The chemical problem at this site is that aromatic rings and small nonpolar side chains sit among arginines and exposed loop backbone. A binder has to cover the greasy parts while giving the polar groups either a partner or access to water. The target is a bacterial Peptidase M15A C-terminal domain-containing protein, and the binder is a helical minibinder of 69 residues. All the complexes are computer models, and the binding outcomes are predictions drawn from them, not measurements.

Target: MIQMRDLSAHFSRSELQCRCCGRLQIDSRLLDGLEKLRAQAGTPVVIHAGYRCPEHNAAVGGVPHSEHTLGLAADIALPGLSLQRMYELALEVPQFAQGGIGVYDGGFLHVDVREHRARWARVSGQYVGVAALVREPELVATADAEHAQESKSAQDSQGGSKNSEDLFLL

Starting binder: MNEEVKKLFTKEQLEELGYKAVNAMAPEGLDPEIEPGSPEFKAEAEKQLEEVLEDPEFIKLRRKYLASQ

Modelled complex:
Amino acid sequence: MIQMRDLSAHFSRSELQCRCCGRLQIDSRLLDGLEKLRAQAGTPVVIHAGYRCPEHNAAVGGVPHSEHTLGLAADIALPGLSLQRMYELALEVPQFAQGGIGVYDGGFLHVDVREHRARWARVSGQYVGVAALVREPELVATADAEHAQESKSAQDSQGGSKNSEDLFLL
Amino acid sequence: MNEEVKKLFTKEQLEELGYKAVNAMAPEGLDPEIEPGSPEFKAEAEKQLEEVLEDPEFIKLRRKYLASQ
């Protein structure tokens, strides 16, 4: 018998709920997509952010109507995999392939289940197309550590040493 | 009109808000062939930023956050 987490086989409410208040709104397509991504990656999915209530979303610098406020999005990392590999795996998940995928040089992806494709990368504070992410490994190596934008806009400009590679895809 | 409100953010934060707003748009709002980082994308980001800064609930929440810091 497989022991289920309280939302799905591998994901719990505490991972996806709003960090400020514990409220949760989550679309079943997002959960299904995260399970598929986990299975394809063969590694746990680290959830950096899931649902954000409107108050928390504003506090972390998210825009009104962000997919996070609708329970449609998660910011995630796949330990031990490059950003390029994470992006390739996310493209293989149908729910994310038809939705938004953003690649952040801080070491994470935004994935969502909106019903139109959106693709972007954020490198050294600039938004660029994902095709630019694969042109040169050197460009990937020069990206600095990046953090989830919501936390960065709220208070996370801590300025310290940037040791995490903004690896990976550029 | 939005100059007072813009003071609630750094220049980098304002640019980020515009780009985030474009990335959150429904398909009918942006031509899907407009590439991030292009001049057309940047122009749309400036337009969307104006709409974000005109949202009174968003600005109210931003002011509340800054007062609590």

Each mutant is built on the best design so far and compared with it. Mutations carry forward only where I say so.

## A24Y/F58A

Binder A24, in helix 2, only grazes target V63, E67 and R114, while F58, in helix 4, rests on target A58 and P64. Modelling A24Y/F58A suggests poorer binding. No reliable pose emerges, so crowding at 24 and loss of the ring at 58 are both possible causes.

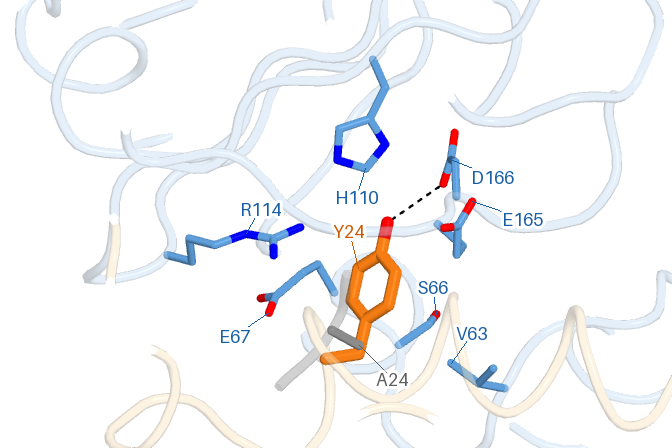
A24Y near target V63, E67 and R114, with the old side chain gray, the new one orange and target residues blue. Only one of the repeated predictions is pictured each time, with dashes for its possible hydrogen bonds; the discussion ignores those that don't recur across predictions.

## Q13Y/E16W

In binder helix 2, Q13 has no lasting contact, whereas E16 forms a salt bridge with target R122 and both touches and hydrogen-bonds to target Y127. Q13Y/E16W is predicted to disfavor complex formation. The new contacts are uncertain. Tryptophan cannot make the salt bridge, but the tyrosine may share the blame.

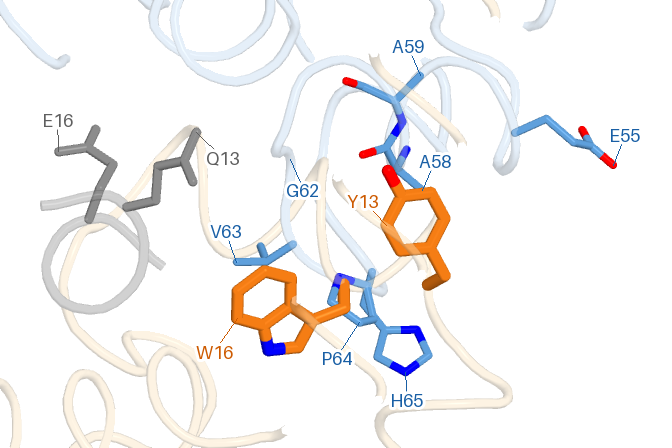
Q13Y/E16W overlaid on the earlier pose, with target E55, V63 and P64.

## M25Y

M25, also in binder helix 2, makes no consistent contact. Against the target, M25Y makes for a worse predicted binder. The mutant cannot be placed with confidence, and the contacts don't explain the loss.

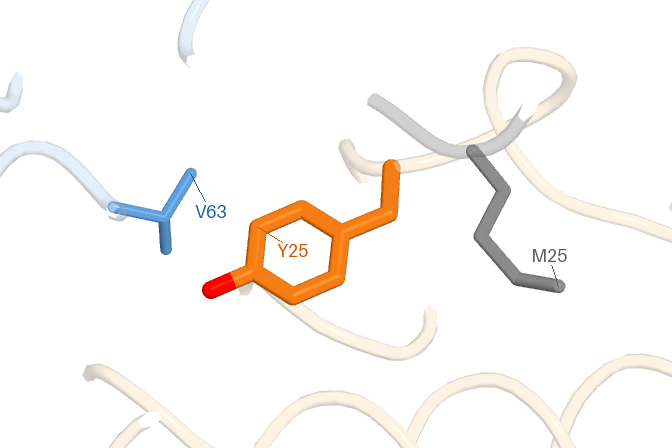
M25Y overlaid on the earlier pose, beside target V63.

## E16D

This shortens the binder acid that meets target R122 and Y127 by one methylene. Modelling E16D suggests roughly unchanged binding, and glutamate stays. Keeping the negative charge may be enough, though the pose is too uncertain to say that the salt bridge survives.

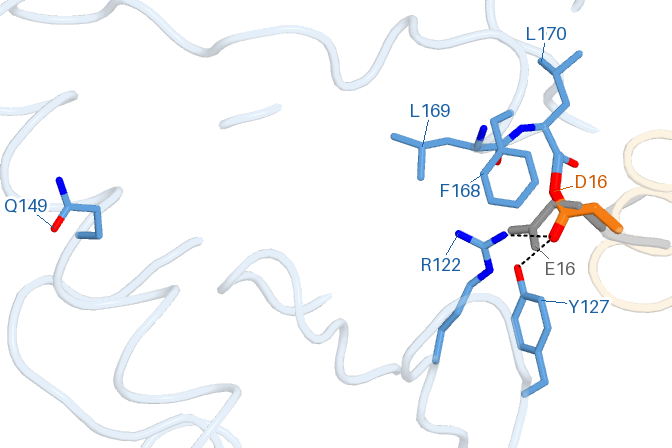
E16D with target R122 and Y127.

## E16K/M25S

Here the binder charge facing target R122 is reversed, and M25, which has no regular partner, becomes small and polar. In the prediction, E16K/M25S disfavors complex formation. There is no dependable pose. Repulsion between lysine and arginine is plausible, but its effect can't be separated from that of the serine.

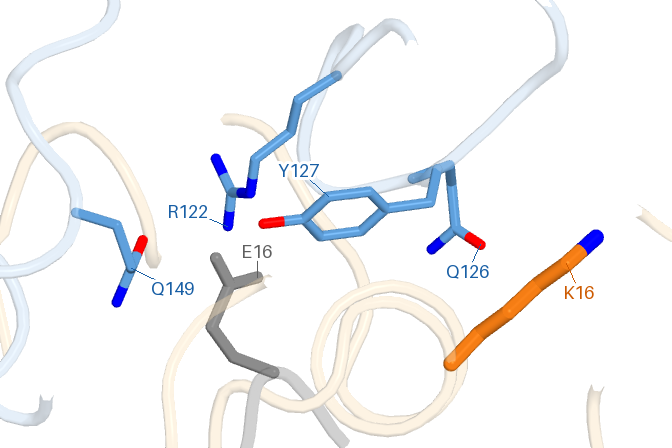
E16K overlaid on the earlier pose, near target R122 and Y127.

## Q13H

Binder Q13, with no steady hold on the target, trades its amide for an imidazole. Q13H is expected to make a worse binder. Its placement is unresolved, and no lost contact accounts for the result.

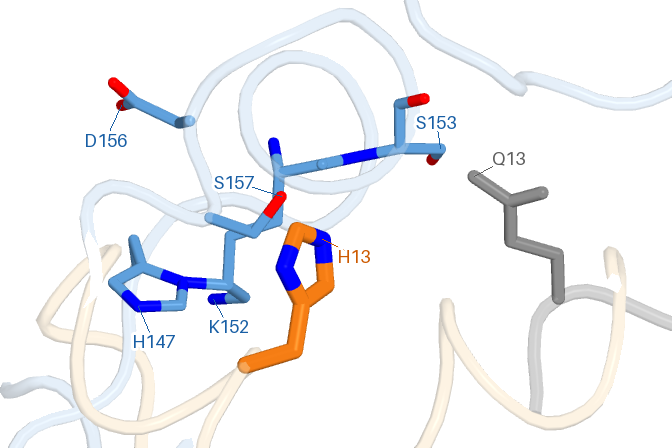
Q13H overlaid on the earlier pose, with target H147, K152 and D156.

## V52Y

V52, in binder helix 3, sits against target P64. Evaluating V52Y in the model suggests poorer binding. The new geometry is unclear, but a tyrosine may be too long for a spot where compact valine already reaches the proline ring.

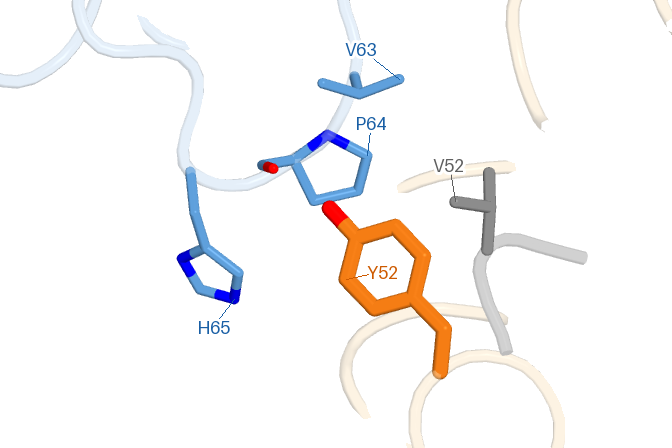
V52Y overlaid on the earlier pose, by target V63, P64 and H65.

## E35S/P36E

In the binder loop after helix 2, E35 brushes target G129. Binder P36 lies on target W120, V128 and G129, with a backbone hydrogen bond to the last. E35S/P36E is computed to disfavor complex formation. No clear pose results. Replacing a rigid nonpolar ring with a flexible acid could spoil the fit, although neither mutation is tested alone.

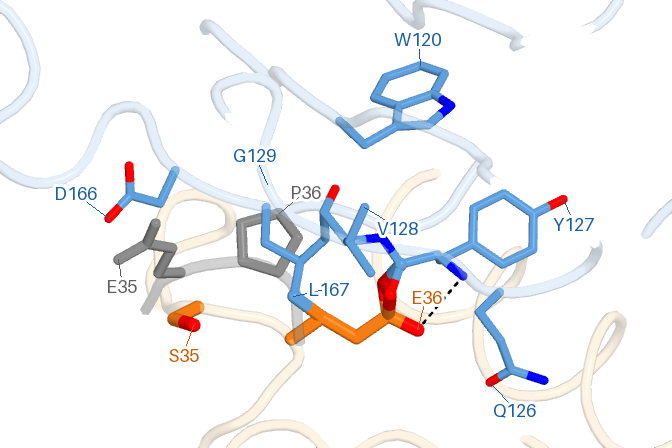
E35S/P36E near target W120, V128 and G129.

## F58I/Y65D

On binder helix 4, F58 covers target A58 and P64, and Y65 covers target A59. F58I/Y65D makes for a worse binder in the model. The contacts can't be assigned, but removing both rings probably leaves this nonpolar patch less well covered.

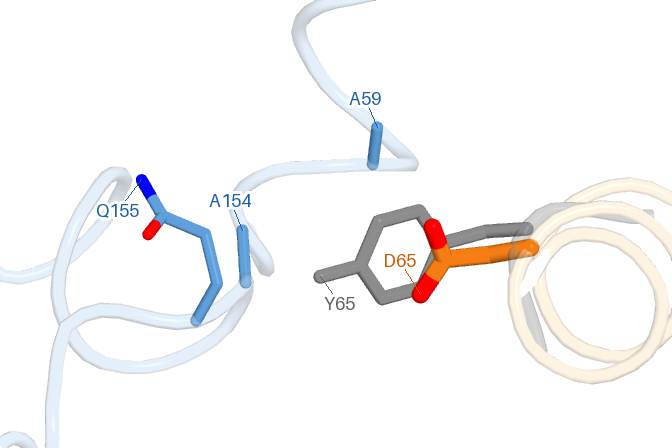
Y65D overlaid on the earlier pose, near target A59.

## M25I

This keeps binder position 25 hydrophobic, replacing a methionine that has no stable target contact. Modelling M25I suggests poorer binding. Again the pose is uncertain. Every replacement tried here appears in a poorer mutant, so methionine may have a role that the starting contacts don't reveal.

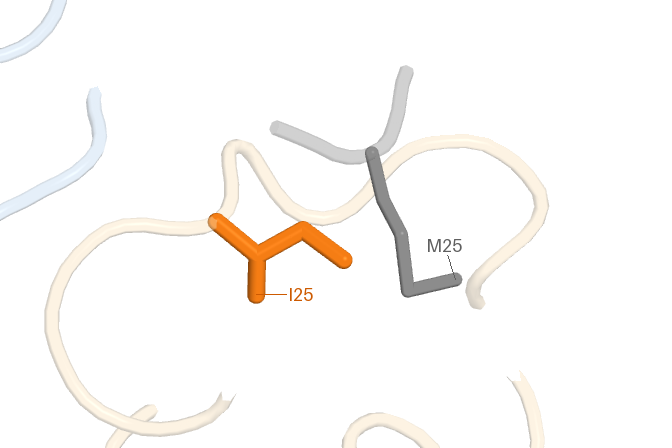
M25I overlaid on the earlier pose, with no target residue close enough to draw.

## N23I

N23, in binder helix 2, leans on target W120 and has a backbone hydrogen bond to target R114. N23I is predicted to strongly favor complex formation, and it carries forward into the best design so far.

Isoleucine keeps both interactions and also reaches target Y127. Binder E16 stops packing against target R122 but retains the salt bridge. The likely reason for the gain is that a branched hydrocarbon suits these aromatic neighbors better than an amide, which must shed water to be buried.

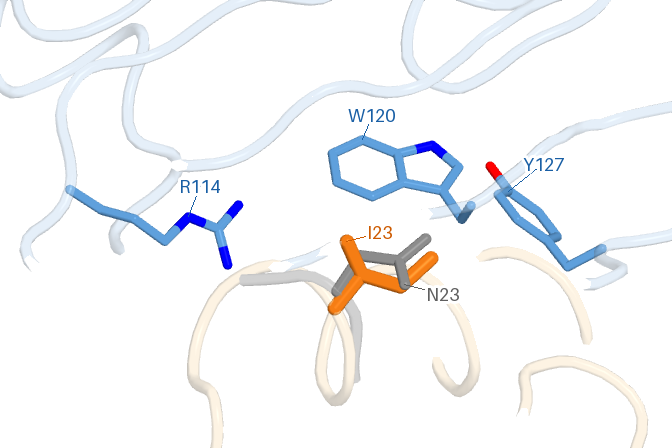
N23I with target R114, W120 and Y127.

## G37L

In the N23I design, binder loop residue G37 shares a backbone-to-backbone hydrogen bond with target Y127. Against the target, G37L makes for a far worse predicted binder. No trustworthy pose is available. Glycine takes little room and allows unusual backbone angles, and the loop may need either property to approach this closely.

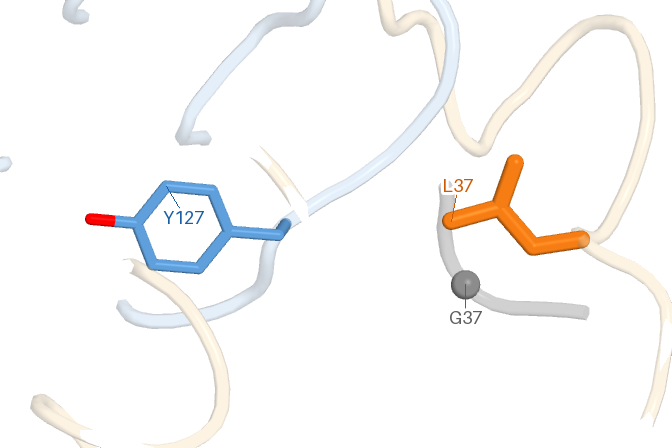
G37L overlaid on the earlier pose, beside target Y127.

## I23W

Binder I23 touches target W120 and Y127 and bonds through its backbone to target R114. Modelling I23W suggests much poorer binding.

Tryptophan keeps the R114 and W120 contacts but exchanges target Y127 for A118, and the binder shifts. Binder P36 now meets target Y127, but binder G37 loses its hydrogen bond there, and binder K20 leaves target V63. With asparagine also behind isoleucine, this position seems to need a nonpolar side chain of moderate size.

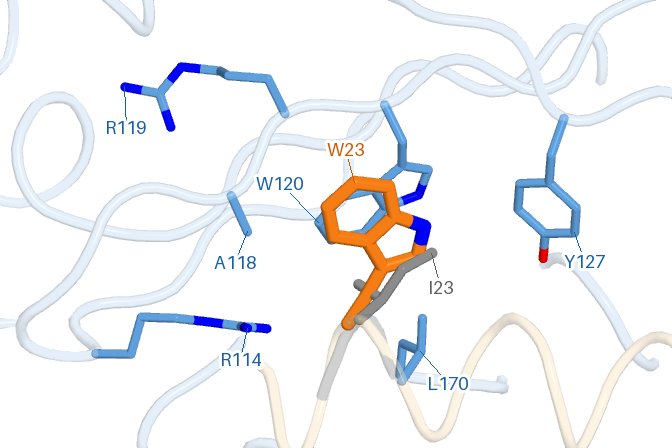
I23W among target R114, A118, W120 and Y127.

## P36H

This changes only the binder proline that lies on target W120, V128 and G129. P36H likely disfavors complex formation, going by the model. Histidine touches the same residues, but the pose moves, bringing binder K20 against target Y127. The backbone hydrogen bonds from binder 36 to target G129 and from binder G37 to target Y127 both disappear. Proline probably holds the loop in register for backbone pairing.

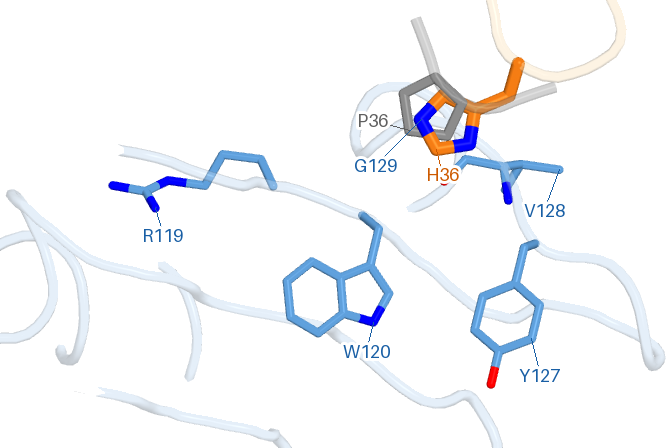
P36H against target W120, V128 and G129.

## E12W/A24L

In binder helix 2, E12 has no persistent contact, and A24 just reaches target V63, E67 and R114. E12W/A24L is expected to make a much worse binder. The pose is unresolved. Both mutants that enlarge A24 do poorly, hinting at limited room, but each carries a second mutation.

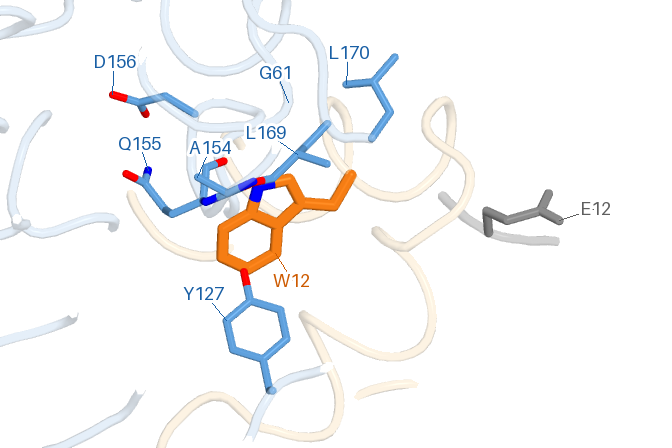
E12W overlaid on the earlier pose, with target G61, Y127 and L170.

## E16F

Binder E16 still pairs with target R122 and hydrogen-bonds to target Y127. Modelling E16F suggests far poorer binding. The new contacts are unknown, but a phenyl ring can supply neither interaction. Since aspartate is tolerated and the tryptophan and lysine mutants fall behind, the carboxylate looks like the important feature.

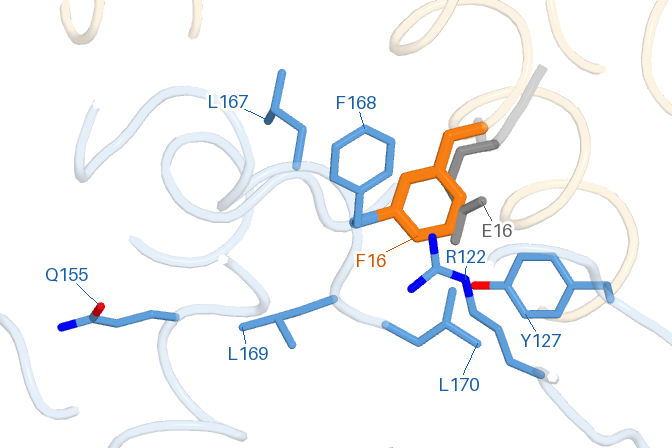
E16F near target R122, Y127 and F168.

## Y19W

Y19, in binder helix 2, rests against target Y127. Y19W is predicted to disfavor complex formation. Tryptophan keeps that contact and adds target Q126, while binder K20 gains a hydrogen bond to the backbone of target L167. These additions don't explain the outcome, a reminder that more contacts need not mean a better design.

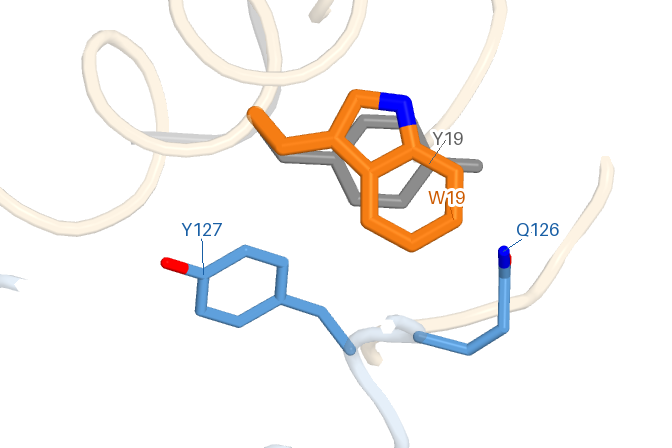
Y19W with target Q126 and Y127.

## L14I/L17W

Of these leucines in binder helix 2, L14 has no regular target partner and L17 skims target G61, G62 and V63. L14I/L17W makes for a far worse binder in the prediction. No convincing pose emerges. Tryptophan might crowd the target loop, or the beta-branched isoleucine might disturb the binder's own helix.

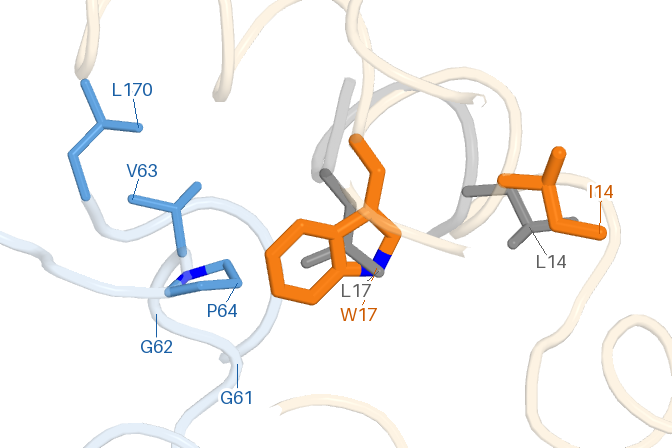
L14I/L17W by target G61, G62 and V63.

## A21S/P32E

Binder A21, in helix 2, lightly touches target V63, and binder loop residue P32 has no settled contact. Modelling A21S/P32E suggests much better binding, and both mutations carry forward.

Serine still only grazes target V63, while the new glutamate forms a salt bridge with target R117. The pose shifts so that binder M25 meets target H65, binder A26 makes a backbone hydrogen bond to target H116, and binder L30 settles on target A118. The charge pair and a loop freed from proline's constraint are plausible explanations, but neither mutation is tested alone, so the credit belongs to the pair.

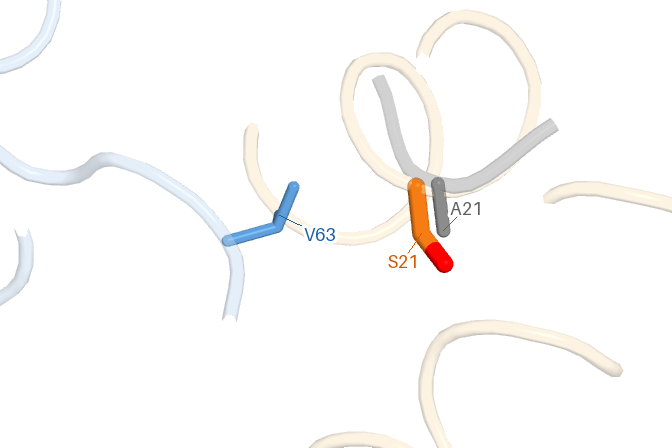
A21S beside target V63.

## What the predictions favor

The best design overall is A21S/N23I/P32E, which is predicted to bind far better than the start.

Its sequence: MNEEVKKLFTKEQLEELGYKSVIAMAPEGLDEEIEPGSPEFKAEAEKQLEEVLEDPEFIKLRRKYLASQ

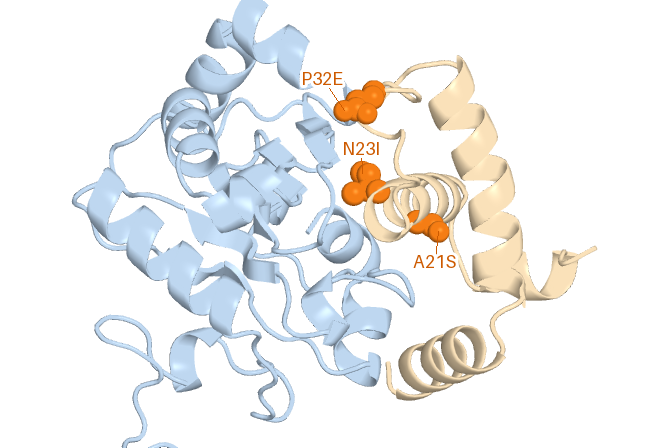
The whole final complex, with the target pale blue, the binder pale orange and the A21S, N23I and P32E side chains as orange spheres.

On binder helix 2, the predictions favor a medium-sized hydrophobe at 23, with isoleucine against target W120 and Y127, and an acid at 16 facing target R122. They prefer tyrosine to tryptophan at 19. Binder Q13 and M25 are worth keeping too: both look idle at the start, yet in the final model they touch target F168 and H65, respectively.

In the following binder loop, they favor proline at 36 and glycine at 37, which lay the backbone along target Y127 to G129. They also favor glutamate at 32, opposite target R117, in combination with serine at 21. Further along, binder V52, F58, L61 and Y65 offer nonpolar surface to the target patch around P54, A58, A59 and P64, although only V52 is tested alone.

The main things to avoid are losing the negative charge at 16, stripping the rings from helix 4 and adding bulk where the fit is already close. Every mutant that introduces a new aromatic side chain is predicted to bind worse, even where the target itself is aromatic.